# Designing a minibinder for ribosomal protein mL53

The target was large ribosomal subunit protein mL53 from Taphrinales.

Target sequence: MLLTKYLSAVSASFSPFARSSKSARLFLTLLVKETARQANPTKITTQLLPLQRFIQGSPPVASGLLKVTYKDGKVMELDCSGKPINSVVEMVNTHSKTLQLKEQTS

Starting binder: SMEYEELASRVIKKLKRKLRAEGIRKPDEMARAITQTIKEAAKEMGLSSLKTLGLVLANWKDFTGRLYNALTEVLN

This is the structural model for those sequences.
């Protein structure tokens, strides 16, 4: 489960015609769903990468990139290429769980 | 959904018009044109940015298919 409470902003860059962007897109889908329930919603921005040659399927140049900013100011930059969605969620949740523990013990 | 269908239709119409009128051919310019036409179409429909993103993501396969067809039509 994606923990969005401790995220202040997420920026995603991806190509509409590249399979390497799938995990970033799926992450955004989860984020949009969870952010709709928040009192203080995470700020979400997206950028389309340049549309290189699209005549043939997707060349391997484009990737799904996430920049995650946590409420404590930590910034995590993540290349989602080759990572299943569960791995991406787990990587983002690691610092969120640290912040959750700090909140519970303060 | 009917909201998604209207959004996609407006975006594709605006995109083709913009690409033709401005002679846009460069990959980065095409990406920016797509982004701008989504924003313009959403504004016309009174959609928030979060709702717009949700509609596009939920229908990604159809949306990217329509984009591919539109770009192919204009560039050929």
């Amino acid at each position: 489960m994606l923990l969005t409470k401790y995220l202040s902003a997420v920026s995603a860059s991806f190509s509409p015609f590249a399979r390497s962007s799938k995990s970033a897109r799926l992450f955004l889908t989860l984020l949009v769903k969870e952010t709709a329930r928040q009192a203080n919603p995470t700020k979400i921005t997206t950028q389309l990468l340049p549309l290189q040659r699209f005549i043939q399927g997707s060349p391997p140049v484009a990737s799904g990139l996430l920049k995650v900013t946590y409420k404590d100011g930590k910034v995590m930059e993540l290349d989602c290429s080759g990572k299943p969605i569960n791995s991406v969620v787990e990587m983002v949740n690691t610092h969120s769980k640290t912040l959750q523990l700090k909140e519970q013990t303060s | 959904s009917m909201e998604y269908e209207e959004l996609a239709s407006r975006v594709i119409k605006k995109l083709k018009r913009k690409l033709r009128a401005e002679g846009i051919r460069k990959p980065d310019e095409m990406a920016r044109a797509i982004t701008q036409t989504i924003k313009e179409a959403a504004k016309e429909m009174g959609l928030s940015s979060l709702k717009t993103l949700g509609l596009v993501l939920a229908n990604w396969k159809d949306f990217t298919g329509r984009l591919y067809n539109a770009l192919t039509e204009v560039l050929n």

All structures and binding effects described here were predicted by computer rather than measured in a laboratory.

## The faces of binder helices 2 and 3

When the first design introduced Thr64Arg, predicted binding tightened. In binder helix 3, threonine had rested against target Pro16, whereas arginine also reached target Phe17. Its long side chain probably covered more of this nonpolar loop. The design became the parent sequence.

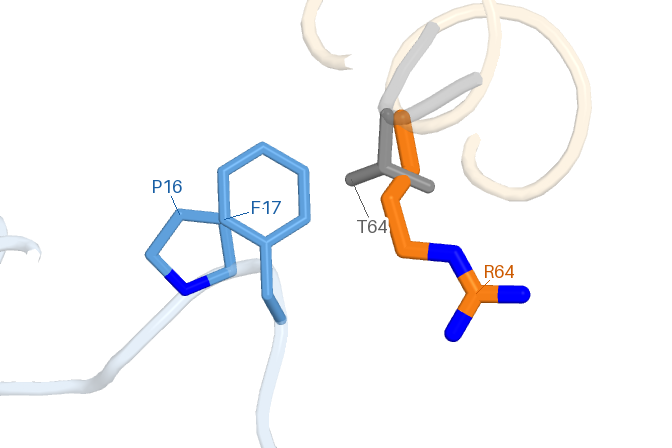
Thr64Arg beside target Pro16 and Phe17, with the old side chain gray, the new one orange and target residues blue. These views use one predicted model apiece and draw its polar contacts as dashes; some don't hold up in repeat predictions, and the text doesn't count them.

In the presence of Met30Pro, Leu50Val and Trp60Val, predicted binding appeared greatly diminished, and no reliable complex emerged. Met30 had touched target Leu51 and Ile55, Leu50 had met target Val32 and Ala36, and Trp60 had spanned target Phe14, Pro16 and Arg25. Proline may have disrupted helix 2 while the valines supplied too little surface. All three mutations were dropped.

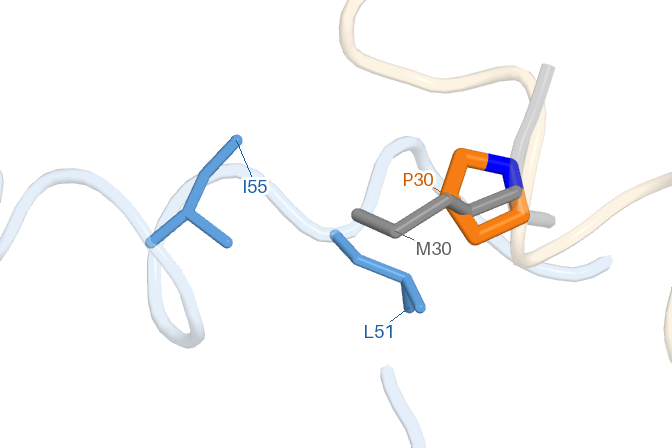
Met30Pro, overlaid on the parent's pose, near target Leu51 and Ile55.

Judged against the parent sequence, the Met30Glu and Leu75Phe variant's predicted hold was neither firmer nor looser. Glu30 kept target Leu51 but lost Ile55, and Phe75 merely grazed target Arg53 where leucine had packed on Phe54. Binder Leu71 also lost target Phe54, while binder Leu53 gained target Ile44, perhaps compensating. The parent stayed.

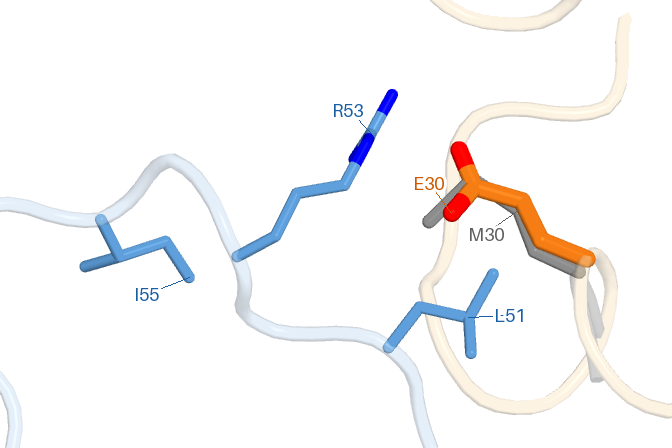
Met30Glu with target Leu51, Arg53 and Ile55.

Introducing Ile34Leu, Leu50Lys and Leu67Pro gave much looser predicted binding, with no dependable placement of the binder. The original residues had contacted target Leu48, Val32 and Ala36, and Phe17, respectively. A charge against a nonpolar patch and a proline within helix 3 were both plausible causes. The design was discarded.

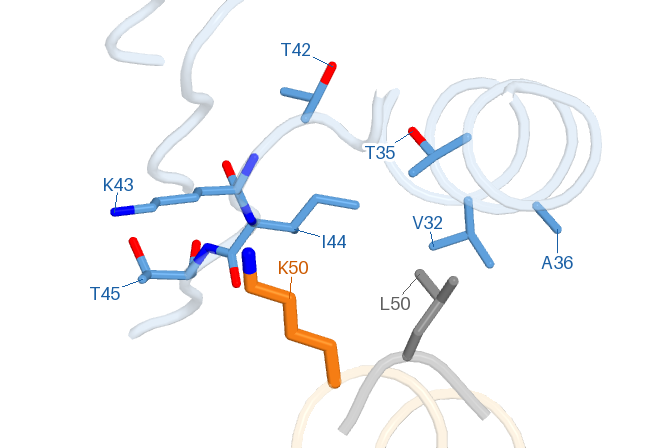
Leu50Lys, overlaid on the parent's pose, near target Val32, Ala36 and Ile44.

With Ile38Thr and Leu71Ile present, predicted binding appeared enhanced. Position 38 in helix 2 made no lasting target contact either way, and Ile71 kept leucine's partners, target Phe17 and Phe54. Elsewhere, binder Met30 gained target Phe54, and binder Ala31 and Ile34 gained target Leu51, while contacts with target Gln52 and Ala36 disappeared. Helix 2 may have settled more snugly, though neither mutation could be credited alone. This became the parent sequence.

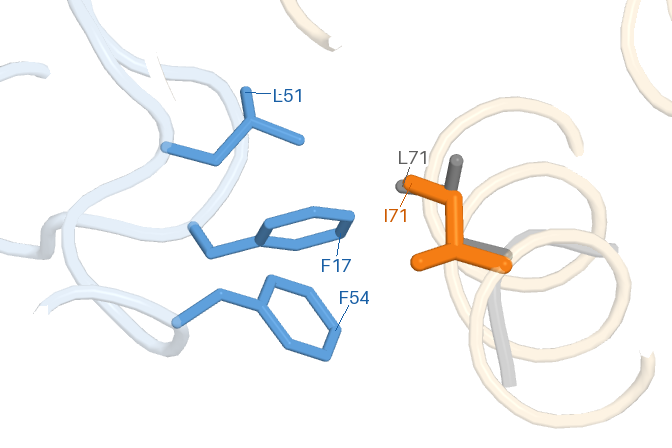
Leu71Ile among target Phe17, Leu51 and Phe54.

## Around target Leu48, Val32 and Leu28

Compared with that parent, the Thr35Glu and Lys61Gly variant held on about equally well in the prediction. Thr35 had only brushed target Leu48, whereas glutamate packed against it and hydrogen-bonded to its backbone. Position 61 stayed clear of the target. Binder Ala31 lost target Leu51, and this, or glycine's weak helix preference, may have offset the new bond. Neither mutation was kept.

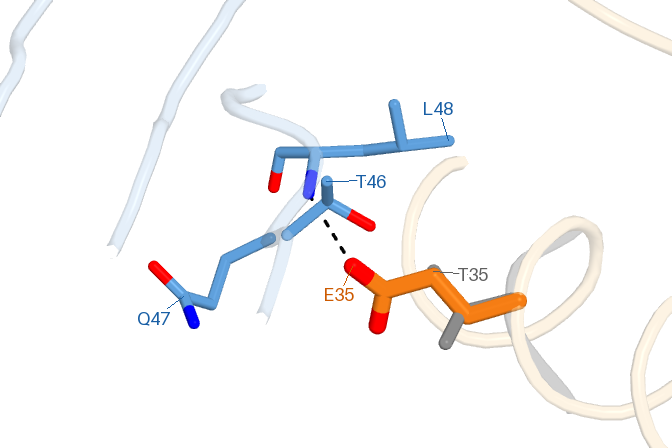
Thr35Glu beside target Thr46, Gln47 and Leu48.

Once Thr35Ser, Leu53Ser and Leu67Met were introduced, modelled binding loosened sharply and the binder's position became uncertain. Thr35 and Leu67 had only skimmed target Leu48 and Phe17, but binder Leu53 had packed against target Val32 and Thr46. Replacing that leucine with a small polar residue was the likeliest cause, though it was not tested separately. The parent was retained.

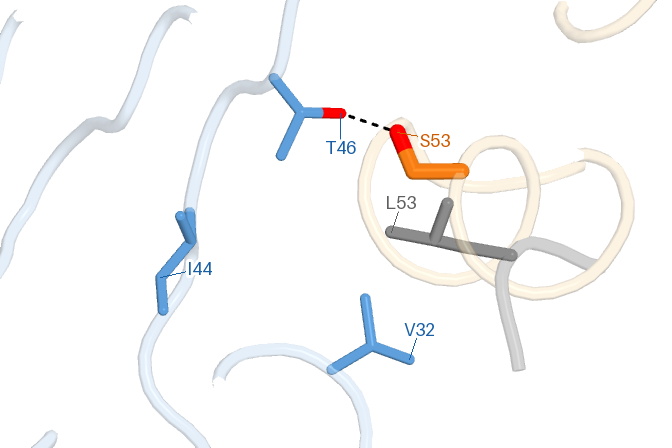
Leu53Ser near target Val32, Ile44 and Thr46.

In the presence of Ile34Tyr, Leu53Tyr and Leu57Ser, computed binding appeared severely diminished, again without a credible complex. Ile34 had lain against target Leu48 and Leu51, Leu53 against target Val32 and Thr46, and Leu57 against target Arg25 and Leu28. The tyrosines may have crowded their sites while serine left a gap. The design was set aside.

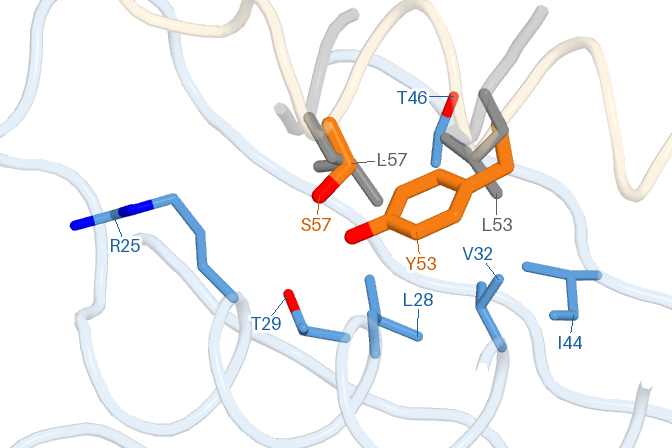
Leu53Tyr and Leu57Ser with target Arg25, Leu28, Val32 and Thr46.

Judged against the parent sequence, the Leu57Ala variant's predicted hold was far looser. Alanine still touched target Arg25 and Leu28, but the binder shifted. Its helix 3 found new contacts with target Ala12, Leu31 and Ile44, while binder Pro27 and Asp28 both left target Pro50. Leucine's bulk apparently set the spacing that let both helices engage, and it was retained.

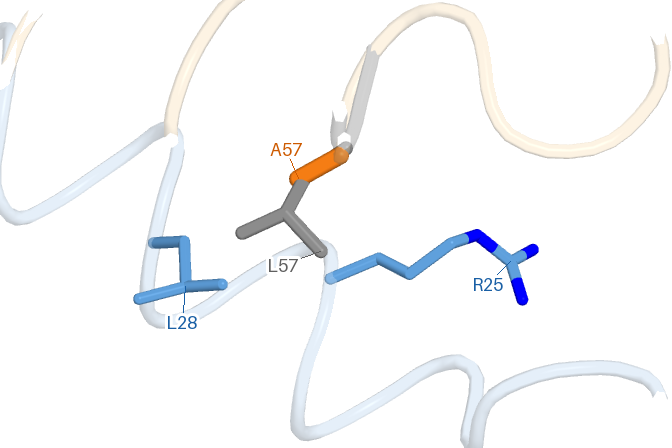
Leu57Ala beside target Arg25 and Leu28, with the old binder overlaid on the new pose.

## Helix 3 beside target Phe17

Introducing Ala58Asp and Tyr68Trp left predicted binding steady. Asp58 brushed target Thr29 and Lys33, which alanine had not reached, and Trp68 kept tyrosine's contacts with target Phe17, Arg53 and Phe54. Binder Ala31 and Thr72 lost target Leu51 and Phe54, respectively. The larger ring seemed to fit without adding anything, and the parent stayed.

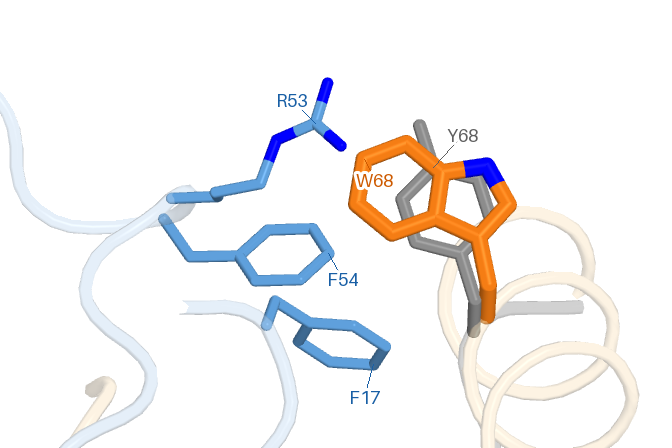
Tyr68Trp against target Phe17, Arg53 and Phe54.

With Leu67Ile, modelled binding appeared unaffected. Both side chains only grazed target Phe17, so their difference in branching probably mattered little, although binder Ala31 again lost target Leu51. The mutation was not carried forward.

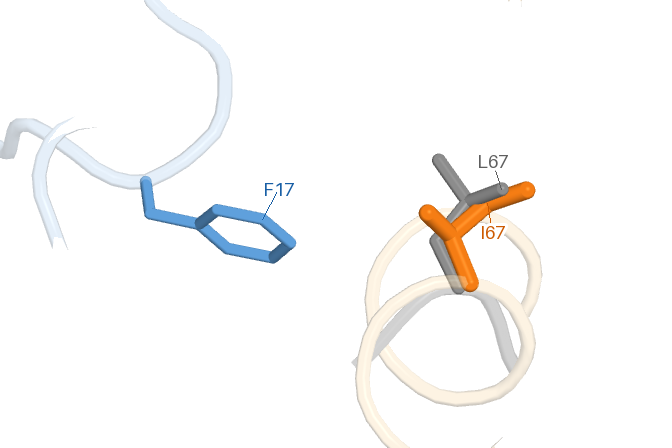
Leu67Ile next to target Phe17.

## Helix 2 and the rest of the binding face

Relative to the parent sequence, the Pro27Tyr variant's predicted hold was much weaker. In helix 2, proline had nestled among target Pro50, Leu51, Phe54 and Ile55, with a backbone hydrogen bond to Leu51. Tyrosine touched target Leu51, Arg53 and Ile55 but lacked that bond. Binder Met30 and Ile34 also lost target Leu51, suggesting that the bulky ring pried the helix away. Proline was kept.

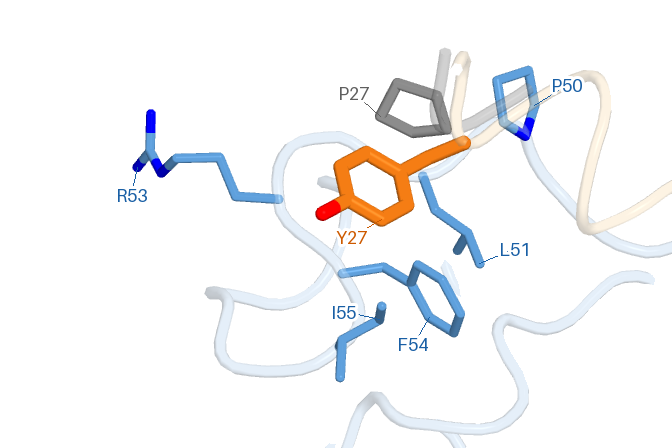
Pro27Tyr with target Pro50, Leu51, Arg53, Phe54 and Ile55.

When Gln36Glu was introduced, computed binding held steady. Neither residue made a persistent target contact, so the added charge in helix 2 presumably had little to act on. The parent was unchanged.

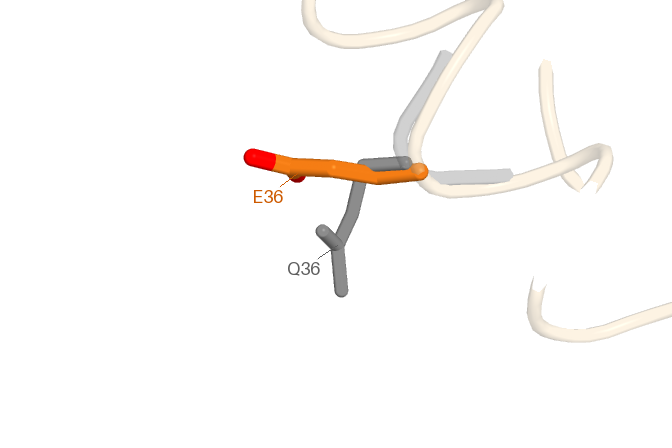
Gln36Glu, with no target residue close enough to be drawn.

In the presence of Pro27Val and Ile34Arg, predicted binding appeared greatly diminished. Pro27 had gripped the target's Pro50–Ile55 loop and Ile34 had met target Leu48 and Leu51, but neither replacement stayed in contact. The binder shifted, gaining some helix 3 contacts while its Met30 and Ala31 lost theirs. Removing proline's compact ring, placing a charge beside two leucines, or both probably dislodged helix 2. The design was dropped.

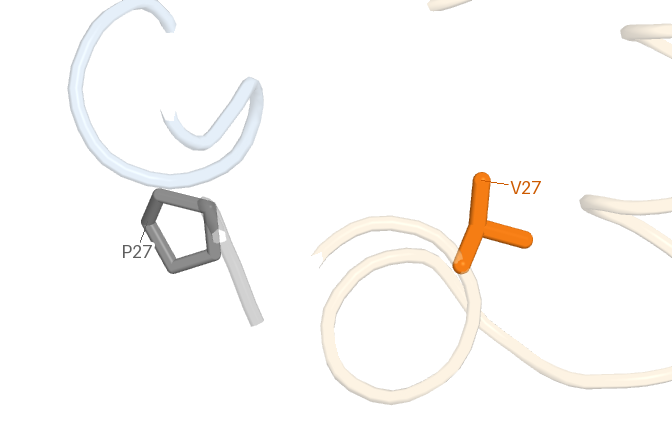
Pro27Val, with the old binder overlaid on the new pose and no target residue near enough to draw.

Judged against the parent sequence, the Leu53Gln and Tyr68Ile variant's expected hold was far looser, and no trustworthy complex was found. Glutamine brought a polar group to the position facing target Val32 and Thr46, while isoleucine removed the ring that had spanned target Phe17, Arg53 and Phe54. Either could have been responsible, and neither was kept.

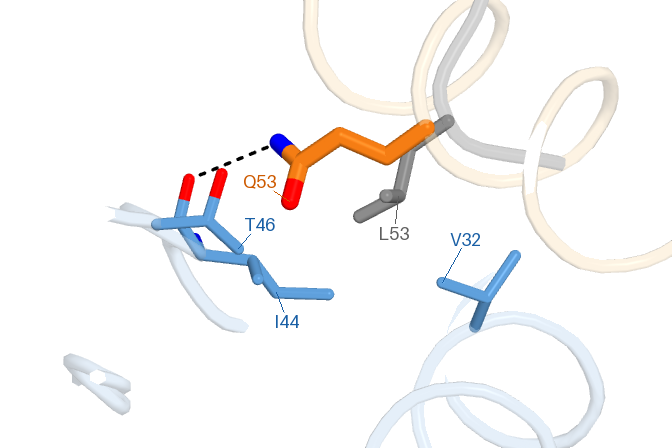
Leu53Gln near target Val32, Ile44 and Thr46.

Introducing Ala21Glu, Thr35Val and Lys43Glu gave tighter predicted binding. Valine packed against target Leu48, which threonine had scarcely reached, plausibly because a methyl suited that leucine better than a hydroxyl. Positions 21 in helix 1 and 43 in helix 2 made no lasting target contact, but their added negative charge might have helped against this lysine-rich target. The contributions could not be separated, and all three mutations were kept.

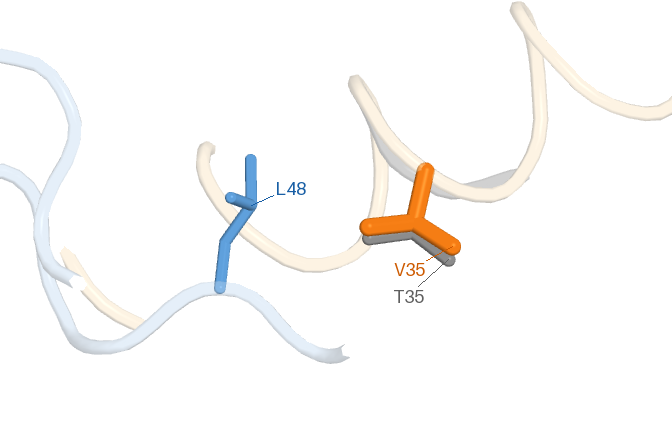
Thr35Val beside target Leu48.

## What the target wants from a binder

That design was the best overall and was predicted to bind far better than the start, through a confidently modelled interface. It carried Ala21Glu, Thr35Val, Ile38Thr, Lys43Glu, Thr64Arg and Leu71Ile.

Final binder: SMEYEELASRVIKKLKRKLREEGIRKPDEMARAIVQTTKEAAEEMGLSSLKTLGLVLANWKDFRGRLYNAITEVLN

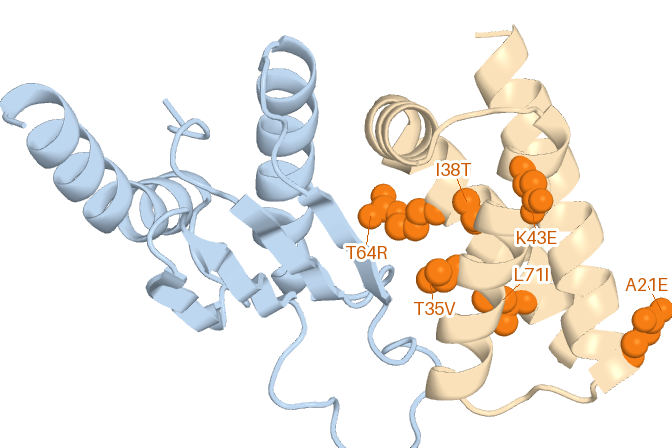
The final complex, with the target pale blue, the binder pale orange and side chains that differ from the start as orange spheres.

The predictions favored a largely nonpolar face on two binder helices. In helix 2, they favored compact Pro27 against the target's Pro50–Ile55 loop, with Ala31, Ile34 and Val35 covering target Leu48. In helix 3, they favored Leu57 against target Arg25 and Leu28, and long Arg64 reaching target Phe17.

Evidence from combined mutations also pointed to leucines at binder positions 50 and 53 against target Val32, and to binder Trp60 over target Phe14, Pro16 and Arg25. Around target Phe17 and Phe54, it supported an aromatic ring at binder position 68 and a branched nonpolar residue at 71. Binder positions 36 and 67 tolerated conservative changes.

The clearest things to avoid in these predictions were a bulky ring at binder position 27 and a small side chain at 57. Less certainly, they disfavored new prolines within the helices and polar or oversized residues at binder positions 34, 50 and 53.